Mutations in a minibinder against a Fodinibius halophilus peroxiredoxin

An arginine on a loop was the most distinctive residue of this site, offering both a charged tip to pair with and a long stem for nonpolar side chains to lean against. It belonged to our target, a peroxiredoxin family protein from Fodinibius halophilus. Every structure and binding effect here came from computation, so treat them as plausible estimates rather than measurements.

The target: MIEKSSKYNLFVFFSDDDCMACTTEFVYYNRLNSDIHKSNLFIKGITNVSDSSLINAFVKQNDIKFEVYKSEELFKKYTIGDTPQSVLINVERDNIIIFRSFRKKTLSSQQATYDIINLIVRNSY

The starting binder, 69 residues long: SEMIKLIIKDLRNIIRLLEQAKKERAIIYREVKKAGNDPAKAEDLKAFIGVVQEAIDSLKAKVKKLEAQ

Folding the sequences together gives this model.
């Protein structure tokens, strides 16, 4: 599911029962999606929810501005437990995982997640 | 291998940038703490520094594993 036309992929894993305090970082991902060219960063929402009506409700409630995909296989591949969790992948470096968002979801940790991703993507050579 | 060397270089560069960001926030934290008139801001800065350090430690561990291969 890697977008090979982008230097970085950000996979944002979520479930329909994620708490509101845990999902503040979606605002930040929408900002990255708007501000960074697709050749540098491509953002995909990944969910293990099977019911499309629940997915659509979650997308509307959180104003998600990036494409969403169903994949239990990616949850296993990236060892995703608690959601939401994001994984930043360097496509030019054999798809290595550069960064995982923090498990503890505070305002500070969600802001730091944004700052770290922004720093990595904008300072790549 | 050549790919592993590139990955290590990239990770070290990211660590350097995060250390710099942490140092800048630590200076601000000390000034806010010394002034004593905004304890909520001091706690927010301390929390931010802590999570950035967690990211630094994780990246350093990854570099160490790659170097051992």

That arginine was target Arg93. From the binder's first helix, Met3, Leu6 and Ile7 gathered around it, and Asp10 formed a salt bridge with it. Farther along, binder Ile14, Leu17 and Leu18 met a target helix bearing Ile116, Leu119 and Ile120, while binder Arg25 paired with target Asp115. The second helix laid Phe48 against that same target helix and brought Val51, Glu54 and Ala55 to target Phe102.

1. The variant p.Asp10Gln+p.Asn13Leu was predicted to bind far worse than the start, our initial working design. In the first helix, Asp10 had paired with target Arg93, whereas Asn13 had no regular partner. The variant could not be placed reliably on the target. Losing the negative charge was a likely cause, although the two mutations were not tested separately.

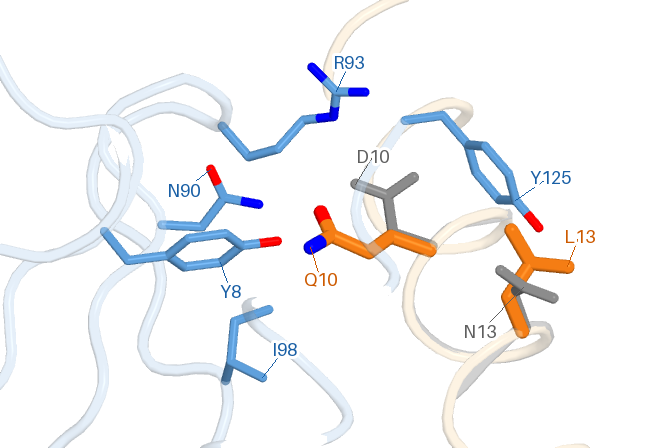
Here p.Asp10Gln+p.Asn13Leu is laid onto the earlier pose, with old side chains gray, new ones orange, and target residues, including Asn90, Arg93 and Tyr125, blue. Throughout, dashed lines are the polar contacts of just the one model drawn; some don't hold up in repeat predictions, and the text doesn't count them.

2. The mutation p.Arg25His was computed to be strongly unfavorable. Arginine had reached from the first helix to form a salt bridge with target Asp115, and histidine kept no consistent contact. Being shorter and mostly uncharged, it was presumably a poor partner for that carboxylate.

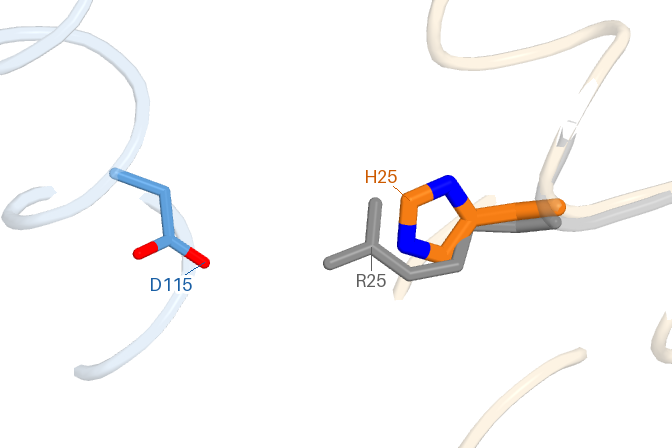
The mutation p.Arg25His is shown with target Asp115.

3. By the score, p.Met3Glu+p.Asp57Asn was far inferior. Binder Met3 had rested against target Arg93, while Asp57, in the second helix, had no lasting contact. No dependable binding arrangement emerged. A glutamate might have been repelled by target Glu92 and Asp94, which flank the arginine, but neither mutation could be singled out.

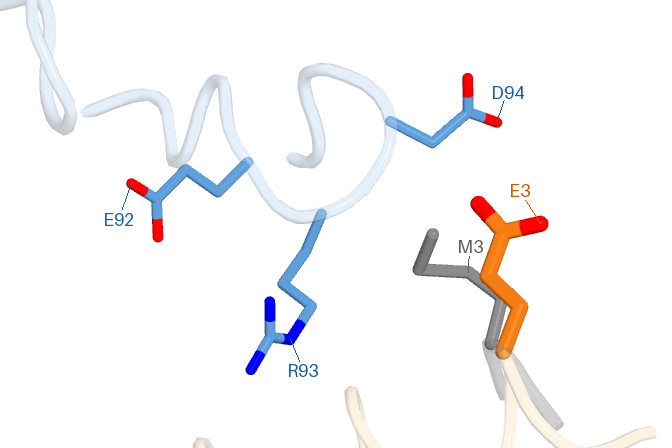
The mutation p.Met3Glu appears beside target Glu92, Arg93 and Asp94.

4. With p.Leu18Phe, the design was predicted to bind much worse. This first-helix leucine had leaned on target Ile116. Phenylalanine reached Leu119 and Ile120 as well, and binder Val51 gained a contact with target Ala112. The added contacts did not explain the decline, though perhaps the rigid ring fitted awkwardly between the helices.

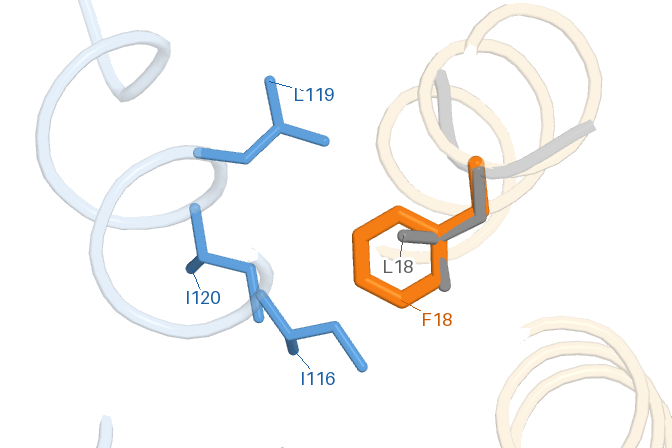
Target Ile116, Leu119 and Ile120 are drawn around p.Leu18Phe.

5. The mutation p.Ala40Gly was computed to be favorable, and it entered the working design. Neither alanine nor glycine, early in the binder's second helix, made a sustained contact with the target. Glycine allows the backbone more freedom, but the contacts offered no reason for the gain.

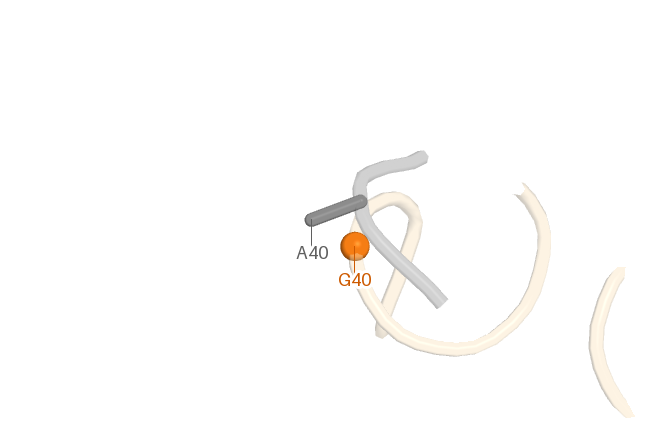
The mutation p.Ala40Gly is shown with no target residue near enough to draw.

6. Against this new working design, p.Leu11Ile+p.Leu59Val was far inferior by the score. The two leucines, one on each binder helix, had only grazed Ile98 on a target strand, and the variant had no trustworthy placement. Both replacements branch close to the backbone and suit helices less well than leucine, so either might have disturbed the binder's own fold.

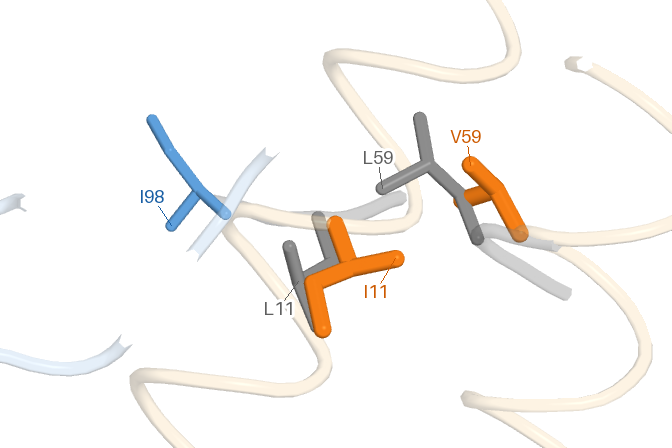
The pair p.Leu11Ile+p.Leu59Val appears with target Ile98.

7. The combination p.Arg25Asp+p.Leu59Val was predicted to bind far worse. Binder Arg25 had paired with target Asp115 and Leu59 had brushed target Ile98, but now the binder's whole position was uncertain. An aspartate facing Asp115 could have turned attraction into repulsion. However, p.Leu59Val was also in the previous variant and might have contributed both times.

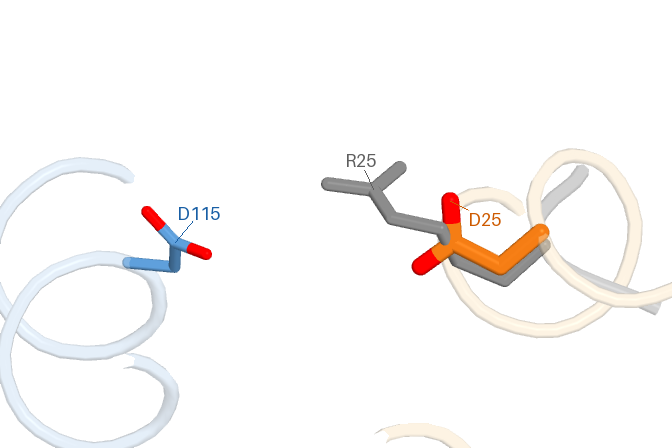
The mutation p.Arg25Asp is drawn with target Asp115.

8. The variant p.Leu18Lys was computed to be unfavorable. The binder adopted a different pose, in which the lysine just skimmed target Gln61 and Asn62 instead of meeting Ile116. The likely inference was that a charged group was poorly tolerated against the original hydrophobic patch.

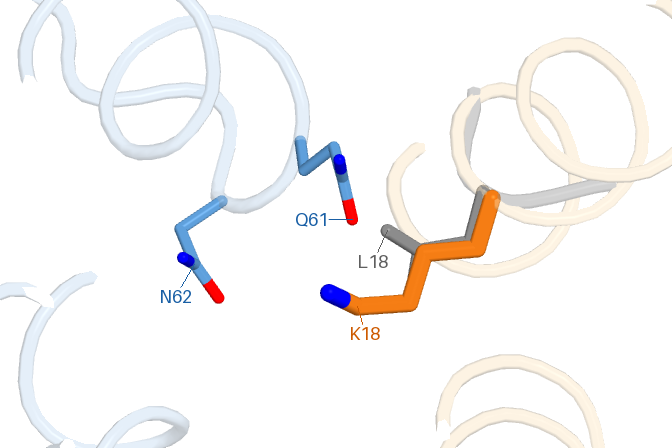
For p.Leu18Lys, the old binder is laid onto the variant's pose beside target Gln61 and Asn62.

9. Next, p.Leu6Ala proved greatly inferior by the score. Alanine still touched target Arg93 from the first helix, but on the second, binder Lys62 lost its hydrogen bond to the backbone of target Ile97. Leucine's bulk may have helped seat both helices at this end of the interface.

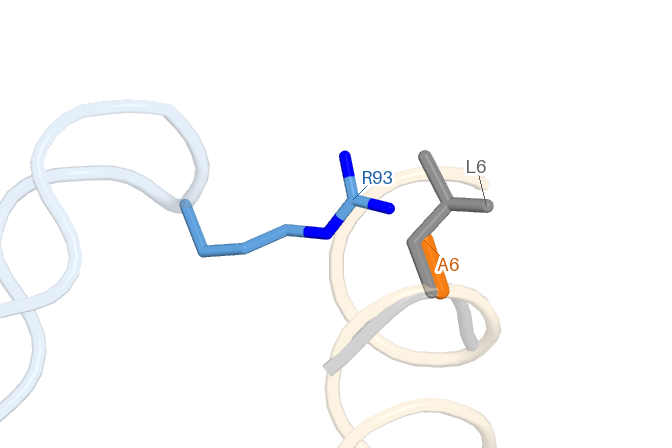
The mutation p.Leu6Ala is shown next to target Arg93.

10. A binder carrying p.Leu18Gln was predicted to bind much worse. Leucine had lain against target Ile116, whereas the glutamine variant could not be positioned with any certainty. Aromatic, charged and neutral polar replacements had now all fallen short, suggesting that this spot needed both leucine's nonpolar character and its moderate size.

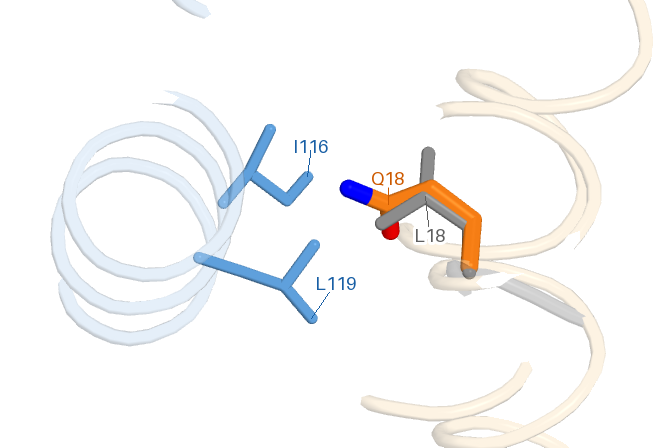
The variant p.Leu18Gln is laid onto the earlier pose, with target Ile116 and Leu119.

11. The mutation p.Ile14Val was computed to be highly unfavorable. Valine, one carbon smaller, kept the first helix's contact with target Ile120 and added Tyr125, which binder Asn13 now touched too. These contacts alone did not account for the result, although the shorter side chain may have filled the hydrophobic space less snugly.

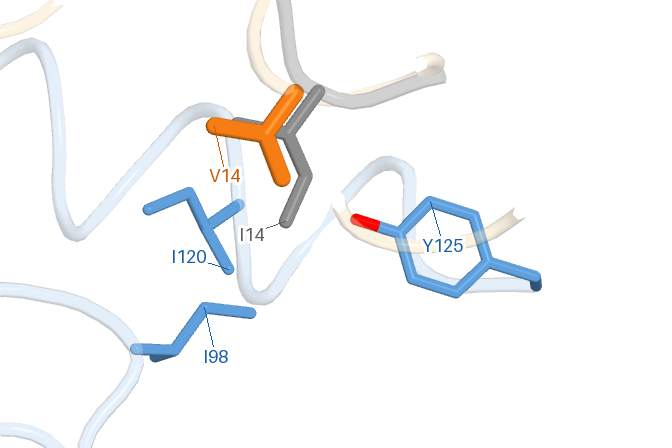
Target Ile98, Ile120 and Tyr125 are drawn with p.Ile14Val.

12. By the score, p.Glu54Gly was far inferior to the working design. The second-helix glutamate had rested on target Phe102, and glycine lost that contact. A charged residue can still pack against a ring through its carbon stem. Removing that stem, loosening the helix with glycine, or both could have been responsible.

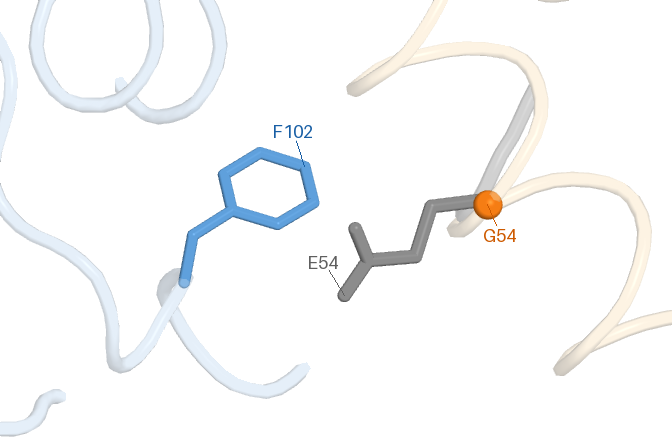
The mutation p.Glu54Gly appears with target Phe102.

13. The variant p.Arg12Lys+p.Ser58Asp was predicted to bind better, and both mutations joined p.Ala40Gly in the working design. Neither position 12 in the first helix nor position 58 in the second engaged the target consistently, before or after. The contacts thus left the gain unexplained, and the credit belonged to the pair.

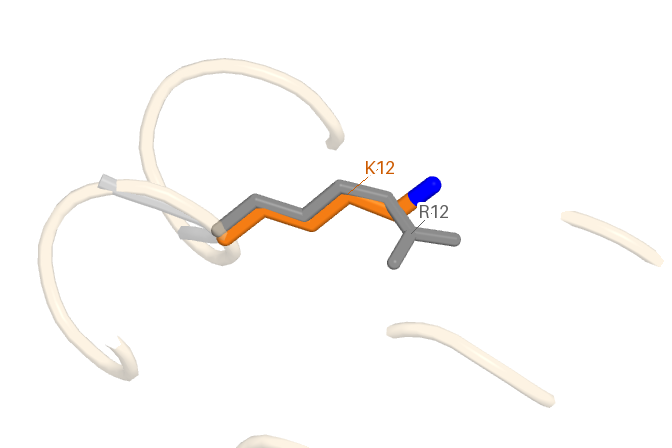
The mutation p.Arg12Lys is shown with no target residue within drawing range.

14. The mutation p.Val52Ala was superior by the score and was carried forward too. Valine, in the second helix, had no stable target contact, while alanine lightly touched target Ile116. Binder Ile14 gained target Ile98, binder Ala47 settled against target Ser108, and binder Asp44 exchanged a backbone hydrogen bond to Ser108 for another hydrogen bond to the same serine. Meanwhile, binder Ile7 left target Ile96, and binder Arg25 lost its salt bridge with target Asp115. The smaller side chain apparently let the helices reseat, in an arrangement that could do without that bridge.

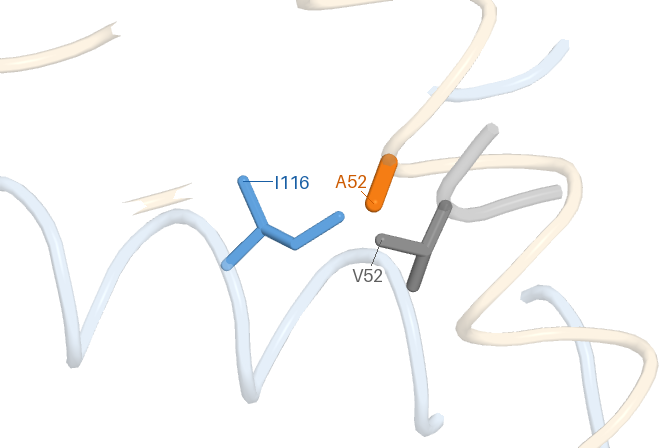
The mutation p.Val52Ala is drawn beside target Ile116.

15. The charge reversal p.Glu43Lys was computed to be roughly neutral, so the working design stayed as it was. Both side chains made only glancing contact with target Ser108 from the second helix, suggesting that charge mattered little at this edge of the interface.

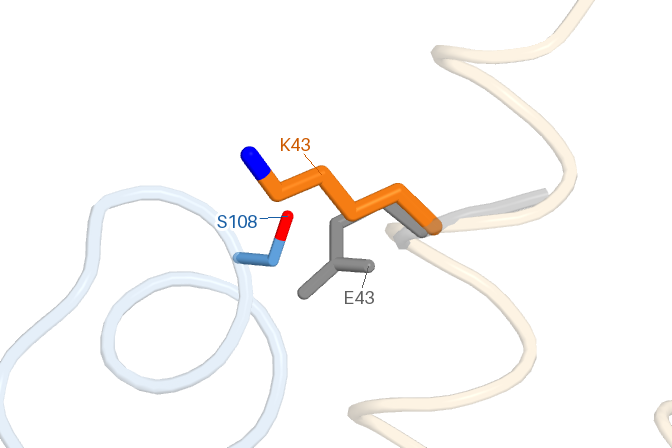
The mutation p.Glu43Lys appears with target Ser108.

16. With p.Glu54Gln, the design was predicted to bind about equally well, and the mutation was not kept. Glutamine lay against target Phe102 just as glutamate had. Together with the glycine result, this implied that binder position 54 needed a side chain of some length but not a negative charge.

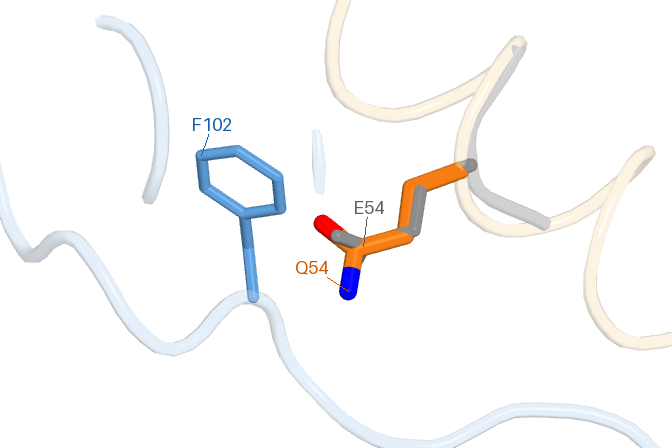
Target Phe102 is shown with p.Glu54Gln.

The best design overall was therefore variant 14, carrying p.Arg12Lys+p.Ala40Gly+p.Val52Ala+p.Ser58Asp. It was predicted to bind far better than the start, and its interface was modelled with confidence.

Its sequence: SEMIKLIIKDLKNIIRLLEQAKKERAIIYREVKKAGNDPGKAEDLKAFIGVAQEAIDDLKAKVKKLEAQ

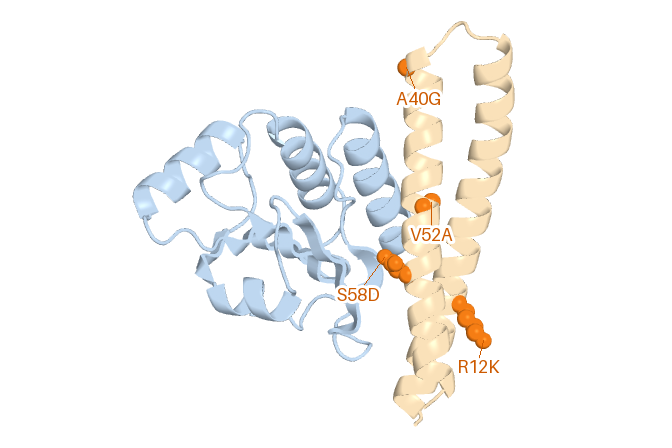
The whole final complex is shown with the target pale blue, the binder pale orange, and side chains that differ from the start as orange spheres.

So what did this target want from a binder? Around target Arg93, the predictions favored nonpolar bulk from binder Met3, Leu6 and Ile7, together with an acid at position 10, although only Leu6 was tested alone. Against target Ile98, Ile116, Leu119 and Ile120, they favored the aliphatic side chains of binder Ile14, Leu17, Leu18 and Leu59, with fit at positions 14 and 18 apparently counting for more than extra contacts.

On the second helix of the best design, Phe48 and Val51 covered target Ala112 and Ile116, Ala55 met target Phe99, and Asp44 hydrogen-bonded to target Ser108, though none of these was varied. The predictions preferred alanine to valine at binder position 52 and accepted either glutamate or glutamine at 54, facing target Phe102.

They argued against shrinking binder Leu6 or Ile14, putting an aromatic or polar residue at 18, or placing glycine at 54. Replacing Arg25 was also disfavored, at least while its salt bridge was in place. Every predicted gain came from keeping the established contact residues and changing positions that had not been firmly engaged with the target.